Nanobody design review: Arabidopsis MIRO3

The target is Mitochondrial Rho GTPase 3 (MIRO3) from Arabidopsis thaliana. The site lies mainly on two helical stretches, where hydrophobic side chains sit among charged and polar ones.

Target sequence: RKVVQCFVFGPKNAGKSALLNQFIGRSYDDDSNNNNGSTDEHYAVNMVKEPGVISDTDKTLVLKEVRIKDDGFMLSKEALAACDVAIFIYDSSDEYSWNRAVDMLAEVATIAKDSGYVFPCLMVAAKTDLDPFPVAIQESTRVTQDIGIDAPIPISSKLGDVSNLFRKILTAAEN

Starting nanobody (VHH): QLQLVESGGGLVQAGGSLRLSCTASGRTYAMGWFRQGPGKEREFVASISYSGGSTYYADSVKGRFTISRDNAKNTLYLQMNSLKSEDTAVYYCAASRSLYYSKWEDYDSWGKGTRVTVSS

Predicted complex (target, then binder):
């Protein structure tokens, strides 16, 4: 697969736009924001290189930020047909952020199942440089085990942490 | 096995209100209310997500019923307002141990039901 479509979900202020900006910054000499004034649909495109891997195995990764109005999803069933991997980002210091991410995962997974789409879902714990909310590790471990997905992937705003996430996204897409 | 116990059913006049409760014996994810009227098949009423942030309603109850939950108490609620005679049914609490909640097959635990009778 040459191009991987990754949908990025998560509640407001969890770090979705920051992740996309970091992804773009890694592909440009200067930091740039690819959602300059766009309100409803934001995405970033870059090549992802694996350490020690010959460049002919590089993949194009598209991160598409999904924004949710307070009263529900704006995403149609048709839009999910393009999804190769879904990630659900939450602020690890904020229990509300975690609760909303789990709800979004449940909604997307249910729509996907009912529509016959199959793609992996990953949880991403953002802002791990902050103190996690009480019981965060215990709760996230229990929930991810119960629903049958991997434990959340930690990221912080520091350089380097996000490159591992991009590699894990590509690995999940290969299945 | 997860146990679900409903309460709050009873006799009420049309236009009146009732609040149903359902207490779960353990951890739940998606939860919902279903009902079965006399001579009818069981039908979906409302469902609620893990944290309570997303709710869904059958068209016949939208605007009149409100589903909510209190995870600290493992309790699901259904506030029923502006009741009509066609709301007469046995109401069942249902819970899922998975993410899925759109079909009755997605629910793997069920209560024994609480009867609601709406008189005219």
């Amino acid at each position: 697969r040459k191009v991987v479509q990754c949908f990025v979900f998560g509640p407001k202020n969890a770090g979705k736009s920051a992740l996309l900006n970091q992804f773009i910054g890694r592909s440009y000499d200067d930091d740039s924001n690819n959602n300059n004034g766009s309100t409803d649909e934001h995405y970033a495109v870059n090549m992802v290189k694996e350490p020690g891997v010959i460049s002919d195995t590089d993949k194009t990764l598209v991160l598409k930020e999904v924004r949710i109005k307070d009263d529900g999803f704006m995403l149609s069933k048709e839009a999910l047909a393009a999804c190769d991997v879904a990630i659900f980002i939450y602020d690890s210091s904020d229990e509300y952020s975690w609760n909303r991410a789990v709800d979004m995962l449940a909604e997307v997974a249910t729509i996907a199942k009912d529509s016959g789409y199959v793609f992996p879902c990953l949880m991403v714990a953002a802002k791990t440089d902050l103190d996690p909310f009480p019981v965060a590790i215990q709760e996230s471990t229990r929930v991810t085990q119960d629903i049958g997905i991997d434990a959340p992937i930690p990221i912080s705003s520091k350089l380097g942490d996000v490159s591992n996430l991009f590699r894990k996204i590509l690995t999940a897409a290969e299945n | 096995q997860l146990q679900l116990v409903e309460s709050g059913g009873g006799l009420v006049q049309a236009g009146g209100s009732l609040r149903l409760s359902c207490t779960a014996s353990g951890r739940t994810y998606a939860m919902g209310w279903f009902r079965q009227g006399p001579g009818k098949e069981r039908e979906f009423v409302a469902s609620i997500s893990y944290s309570g942030g997303s709710t869904y309603y059958a068209d016949s109850v939208k605007g009149r019923f409100t589903i909510s939950r209190d995870n600290a108490k493992n309790t699901l609620y259904l506030q029923m307002n502006s009741l009509k005679s066609e709301d007469t049914a046995v109401y069942y609490c249902a819970a899922s141990r998975s993410l899925y909640y759109s079909k009755w097959e997605d629910y793997d635990s069920w209560g024994k039901g609480t009867r609601v009778t709406v008189s005219s």

All structures and binding effects here are computed, not measured, and may be mistaken. Residues are numbered sequentially along each chain, without an antibody numbering scheme. Each candidate is an edited copy of the incumbent, the best nanobody so far, and is compared with it.

1. The edits are arginine 27 to leucine, serine 51 to valine and tyrosine 101 to methionine. Arg27 forms a salt bridge with target Glu139 beside the like-charged Arg142, Ser51 touches target Asn99 and hydrogen-bonds to Asp103, and Tyr101 lies across target Ala106, Glu107 and Thr110. The candidate ranks about level and is not kept. Val51 adds packing against target Val102 and Asp103 but loses the side-chain hydrogen bond, Leu27 gives up the salt bridge, and Met101 reaches only target Ala106. Gains and losses may cancel.

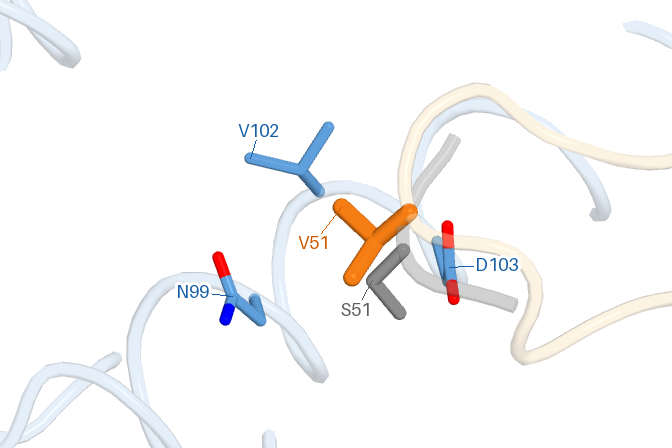
Serine 51 to valine, with the old side chain in gray, the new in orange, and target Asn99, Val102 and Asp103 in blue. These views use one predicted model apiece and draw its polar contacts as dashes; some don't hold up in repeat predictions, and the text doesn't count them.

2. This candidate changes tyrosine 29 to aspartate, glycine 53 to arginine, leucine 99 to tyrosine and tyrosine 100 to serine. On the target, Tyr29 contacts Val143 and Asp146; Gly53 bonds to Asp103; Leu99 meets Leu105, Ala106 and Ile147; and Tyr100 covers Ala109, Thr110 and Lys113. It ranks far worse, and the incumbent stays. The nanobody cannot be placed reliably, so its new contacts are unknown. Disturbing so much packing at once is a plausible cause.

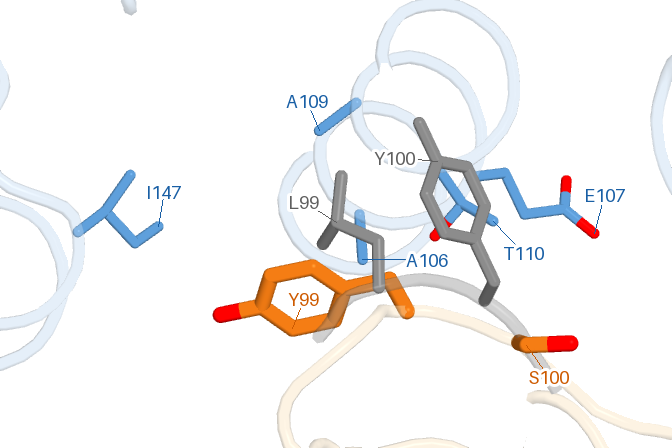
Leucine 99 to tyrosine and tyrosine 100 to serine, with the old binder overlaid on the new pose near target Ala106, Glu107, Ala109, Thr110 and Ile147.

3. The edits are alanine 30 to valine, lysine 103 to glutamine and glutamate 105 to serine. Of these, only Lys103 grazes the target, at Asp114. The set is predicted to impair binding and is dropped. Gln103 still just brushes that aspartate. A backbone hydrogen bond appears between Leu99 and target Thr110, while that between Gly53 and target Asp103 disappears. This exchange does not clearly explain the decline.

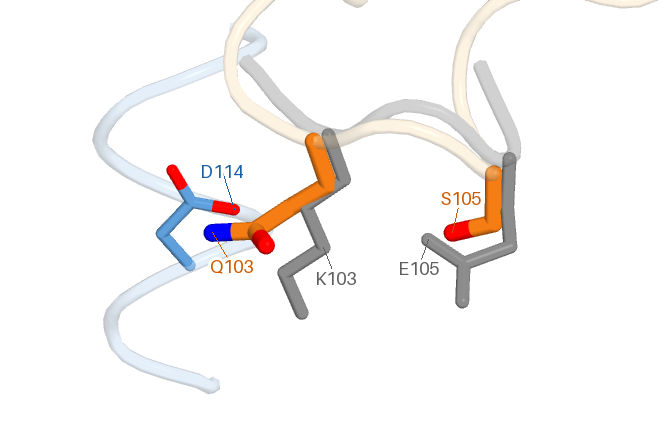
Lysine 103 to glutamine and glutamate 105 to serine, with target Asp114.

4. Lysine 103 to glutamine and glutamate 105 to serine return, joined by serine 47 to arginine, arginine 97 to glutamine and tryptophan 104 to histidine. The old contacts are marginal: Arg97 with target Asp146 and Lys103 with target Asp114. The candidate comes out ahead in the prediction and becomes the incumbent. None of the new residues engages the target firmly. The backbone bonds shift as in candidate 3, and Leu99 also reaches target Ala109. The benefit may be indirect, through loop shape or charge, and cannot be assigned to one edit.

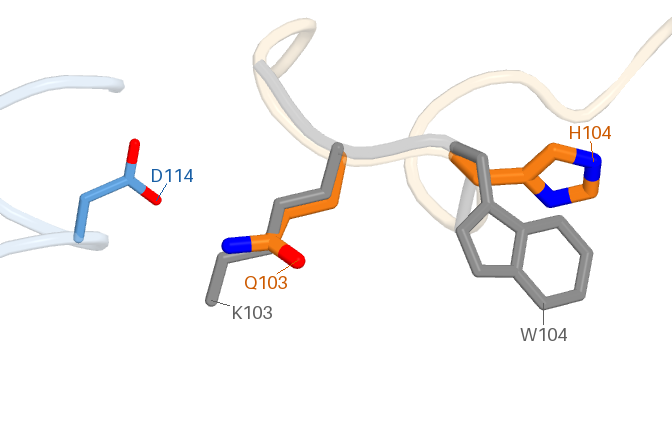
Lysine 103 to glutamine and tryptophan 104 to histidine, with target Asp114.

5. A single edit, tyrosine 101 to tryptophan, replaces the ring resting on target Ala106, Glu107 and Thr110. The candidate is predicted to bind worse and is set aside. Trp101 touches and hydrogen-bonds to Thr110 but leaves the other residues, while Tyr56 gains a hydrogen bond to target Glu107. The larger ring probably fits this helix face less well.

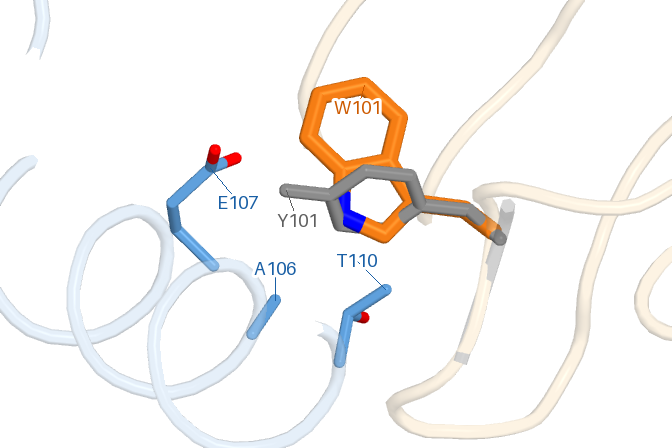
Tyrosine 101 to tryptophan beside target Ala106, Glu107 and Thr110.

6. The edits are serine 49 to threonine and glutamine 97 to threonine. Ser49 sits against target Asp103 and hydrogen-bonds to it, whereas Gln97 has no lasting contact. This pair ranks slightly worse, leaving the incumbent in place. Thr49 keeps the bond but not the packing. Polar contacts appear elsewhere, yet Leu99 loses target Ala109 and Thr110, and Tyr101 no longer rests on Thr110. The branched side chains may nudge the loops out of their close fit.

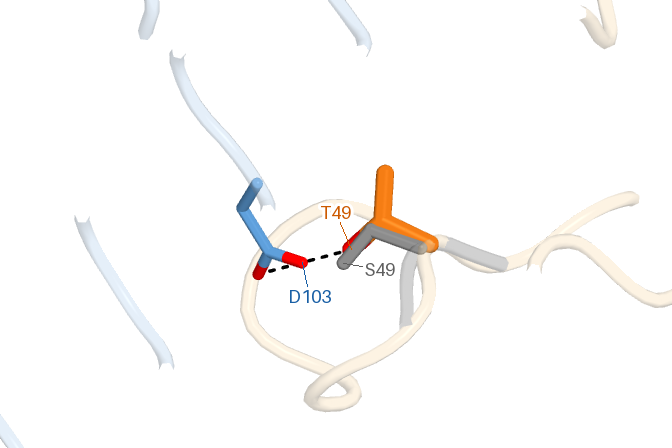
Serine 49 to threonine beside target Asp103.

7. This candidate changes tyrosine 29 to valine and serine 51 to arginine. Tyr29 lies against target Val143 and Asp146, hydrogen-bonding to the latter, and Ser51 engages target Asn99 and Asp103. It falls far behind in the prediction and is discarded. Val29 only skims target Ile147. Arg51 makes broad contact and pairs with target Glu139 near the positive Arg142, while Arg27 switches to target Asp146. Loss of the tyrosine, crowding of positive charges, or both could be responsible.

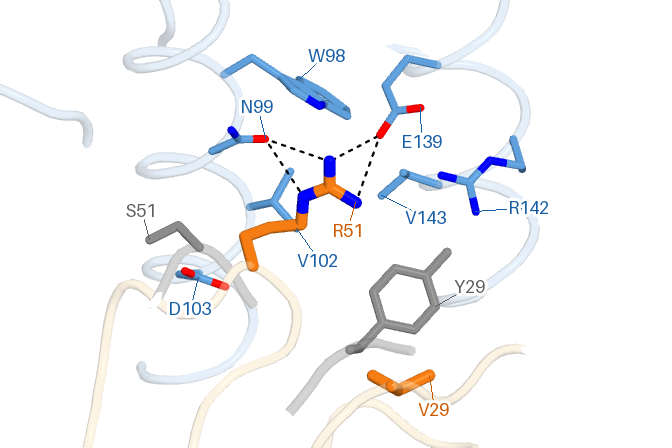
Serine 51 to arginine and tyrosine 29 to valine, with target residues including Asn99, Asp103, Glu139, Arg142 and Val143.

8. The edits are serine 96 to threonine and histidine 104 to proline, at positions with no persistent target contact. Predicted binding is essentially unchanged, so the incumbent stands. Neither new residue engages the target. Tyr29 picks up target Ile147, and Tyr56 and Tyr101 hydrogen-bond to target Glu107, though Tyr101 stops packing there. Both edits seem tolerated, perhaps because they lie outside the contact surface.

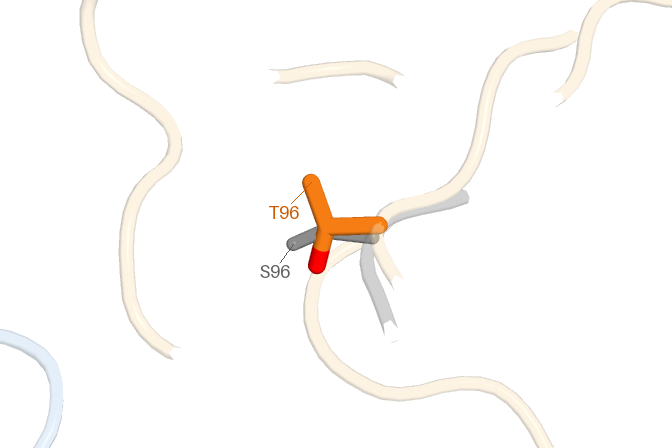
Serine 96 to threonine, with no target residue near enough to show.

9. This candidate combines tyrosine 50 to leucine, serine 51 to histidine and histidine 104 to proline. Tyr50 touches target Val102, Ser51 touches target Asn99, and both hydrogen-bond with target Asp103; His104 has no steady partner. It ranks slightly better and takes over as incumbent. Leu50 loses Val102, but His51 covers Asn99, Val102 and Asp103 and hydrogen-bonds to Asn99. Gly52 and Gly53 gain backbone bonds with target Asp103, and Ser54 bonds to target Glu107 as Tyr101 lifts off it. A better-seated loop may explain the small gain.

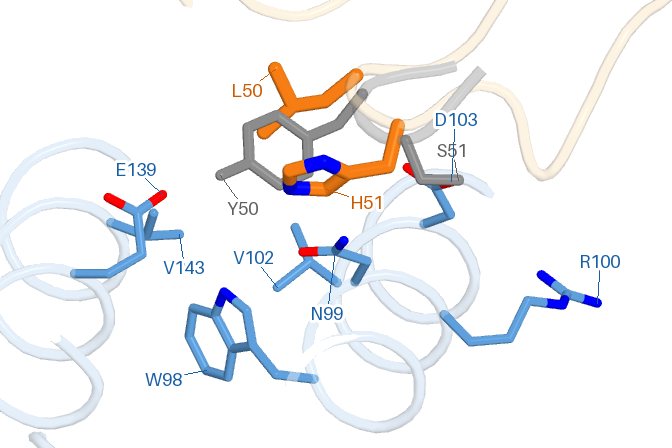
Serine 51 to histidine and tyrosine 50 to leucine, with target residues including Asn99, Val102, Asp103 and Val143.

10. The edits are leucine 50 to phenylalanine, histidine 51 to tyrosine and leucine 99 to phenylalanine. On the target, Leu50 has only a backbone bond with Asp103; His51 covers Asn99, Val102 and Asp103; and Leu99 meets Leu105, Ala106, Ala109 and Ile147. The prediction is roughly a tie, and the edits are not retained. Phe50 adds no packing. Tyr51 hydrogen-bonds to target Trp98 and Glu139 instead of Asn99, and Phe99 trades target Ala109 for Val102. The extra bulk seems mostly to redistribute contacts.

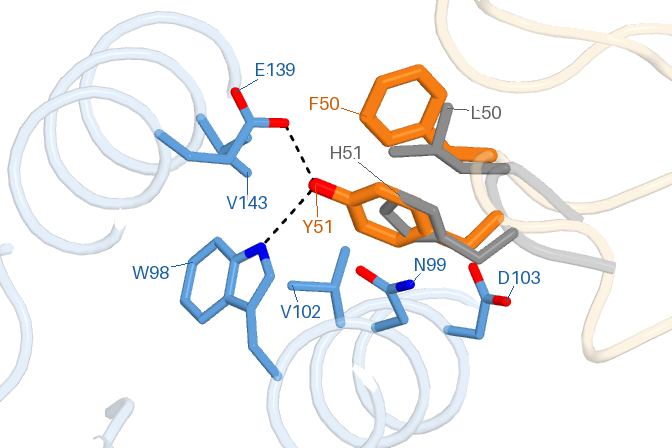
Histidine 51 to tyrosine and leucine 50 to phenylalanine, with target residues including Trp98, Asn99, Asp103 and Glu139.

11. This candidate changes arginine 27 to tryptophan and leucine 99 to methionine. Arg27 pairs with target Glu139 and leans on Arg142, while Leu99 occupies the same hydrophobic patch as before. It ranks about the same, and the incumbent remains. Met99 reproduces the leucine's contacts, as suits a flexible nonpolar chain. Trp27 rests on target Arg142 without a salt bridge, so relief of repulsion may offset the lost attraction.

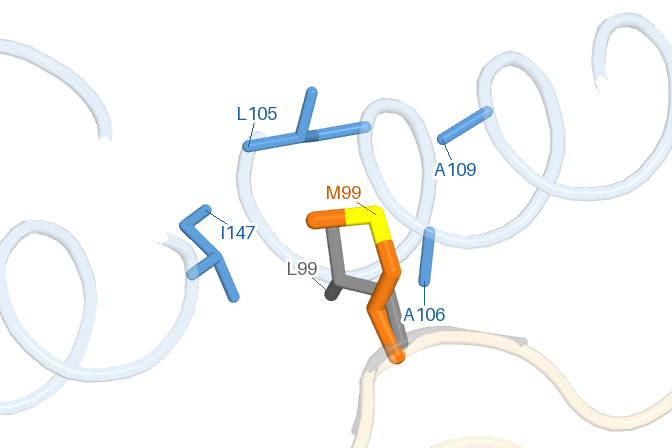
Leucine 99 to methionine among target Leu105, Ala106, Ala109 and Ile147.

12. The edits are arginine 27 to lysine and glycine 53 to proline. Arg27 bridges to target Glu139, and Gly53 has a backbone hydrogen bond with target Asp103. Together they are predicted to impair binding severely and are rejected. No dependable pose emerges. Proline is the likelier cause, since it restricts the backbone and lacks an amide hydrogen while lysine preserves charge, but neither edit is tested alone.

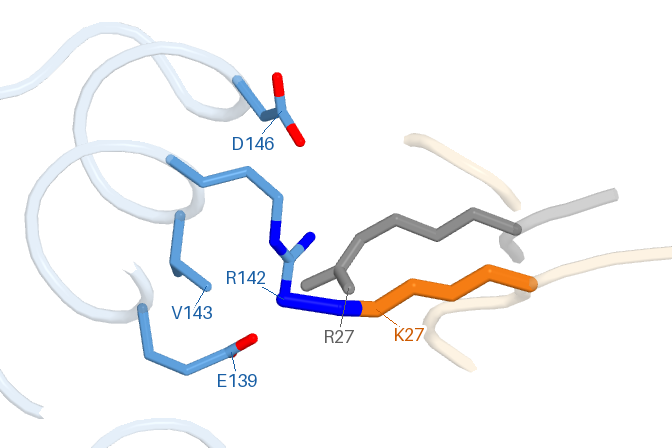
Arginine 27 to lysine, with target Glu139, Arg142, Val143 and Asp146.

13. This candidate changes glycine 26 to glutamate and leucine 50 to phenylalanine. Gly26 has no steady partner, and Leu50 has just its backbone bond with target Asp103. It is predicted to bind better and becomes the incumbent. Phe50 keeps that bond and nestles among target Val102, Ala106, Val143 and Ile147, spanning both helices. Leu99 yields target Ile147, and Tyr101 regains target Glu107. The ring's packing is the likely benefit, although Glu26 could act through charge without making contact. Phe50 lacks this packing in candidate 10, possibly because Tyr51 or Phe99 competes for the space.

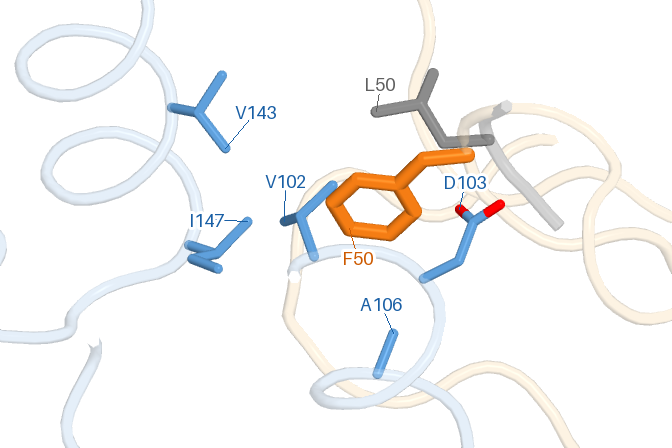
Leucine 50 to phenylalanine among target Val102, Asp103, Ala106, Val143 and Ile147.

14. The edits are arginine 27 to alanine, tyrosine 56 to threonine and leucine 99 to isoleucine. Arg27 pairs with target Glu139, Tyr56 has no stable contact, and Leu99 touches target Leu105, Ala106 and Ala109. The candidate ranks far worse and is not adopted. Ala27 and Thr56 do not engage the target, and Ile99 swaps Ala109 for Ile147. Packing is lost between Phe50 and target Ala106 and between Ser54 and target Glu107, as is Tyr101's backbone bond with target Thr110. Unlike leucine or tryptophan at 27, alanine offers nothing in place of the salt bridge, and isoleucine's branching may unsettle its neighbors. Either could contribute.

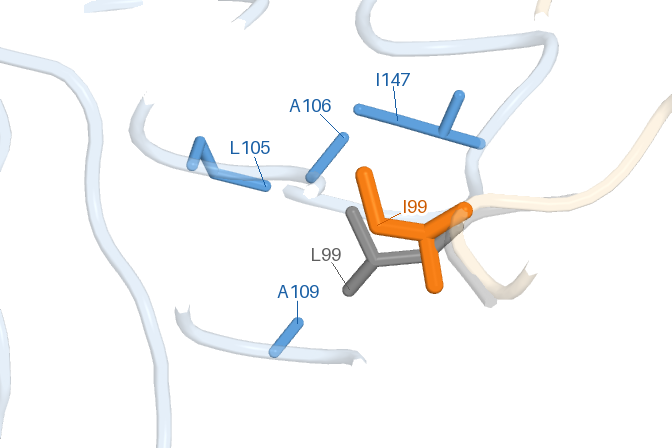
Leucine 99 to isoleucine among target Leu105, Ala106, Ala109 and Ile147.

Candidate 13 is the best overall, ranking far better than the start, with a confidently predicted interface. It carries forward Glu26, Arg47, Phe50, His51, Gln97, Gln103, Pro104 and Ser105.

Final sequence: QLQLVESGGGLVQAGGSLRLSCTASERTYAMGWFRQGPGKEREFVARISFHGGSTYYADSVKGRFTISRDNAKNTLYLQMNSLKSEDTAVYYCAASQSLYYSQPSDYDSWGKGTRVTVSS

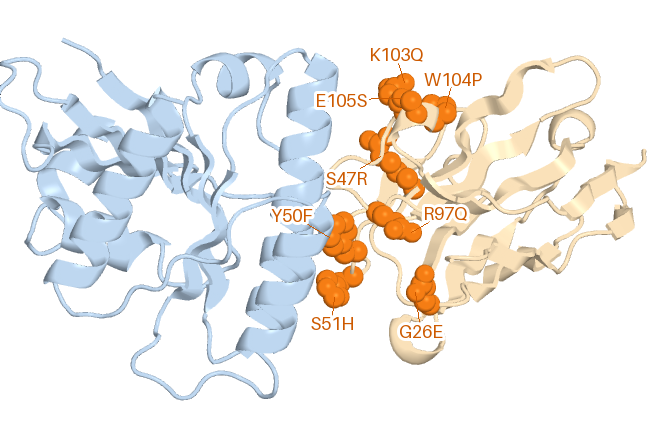
The final complex, with the target pale blue, the binder pale orange, and side chains that differ from the start as orange spheres.

The predictions favor a hydrophobic center with a polar rim. At the center, they prefer phenylalanine at binder position 50, with room to reach both helices, beside leucine or perhaps methionine at 99. Tyr29 covers target Val143 and Asp146, while Tyr100 and Tyr101 lie along the helix from target Ala106 to Lys113. At the rim, they favor small Ser49, polar His51 and flexible Gly52 and Gly53 around target Asp103, with Ser54 bonding to target Glu107. Binder Ser102 and Asp106 pair with target Asp114 and Lys113 respectively, though neither is varied. Position 27 appears to suit either arginine for target Glu139 or a sizable nonpolar group against target Arg142.

The clearest edit to avoid is tryptophan at 101, which ranks worse on its own. Replacing Tyr29 or Gly53, putting arginine at 51, or combining alanine at 27 with isoleucine at 99 accompanies large predicted losses, but always alongside other edits. Nor do extra contacts alone ensure a gain: aromatic rings at 50, 51 and 99 together bring no predicted advantage when the ring at 51 is tyrosine and the others are phenylalanine.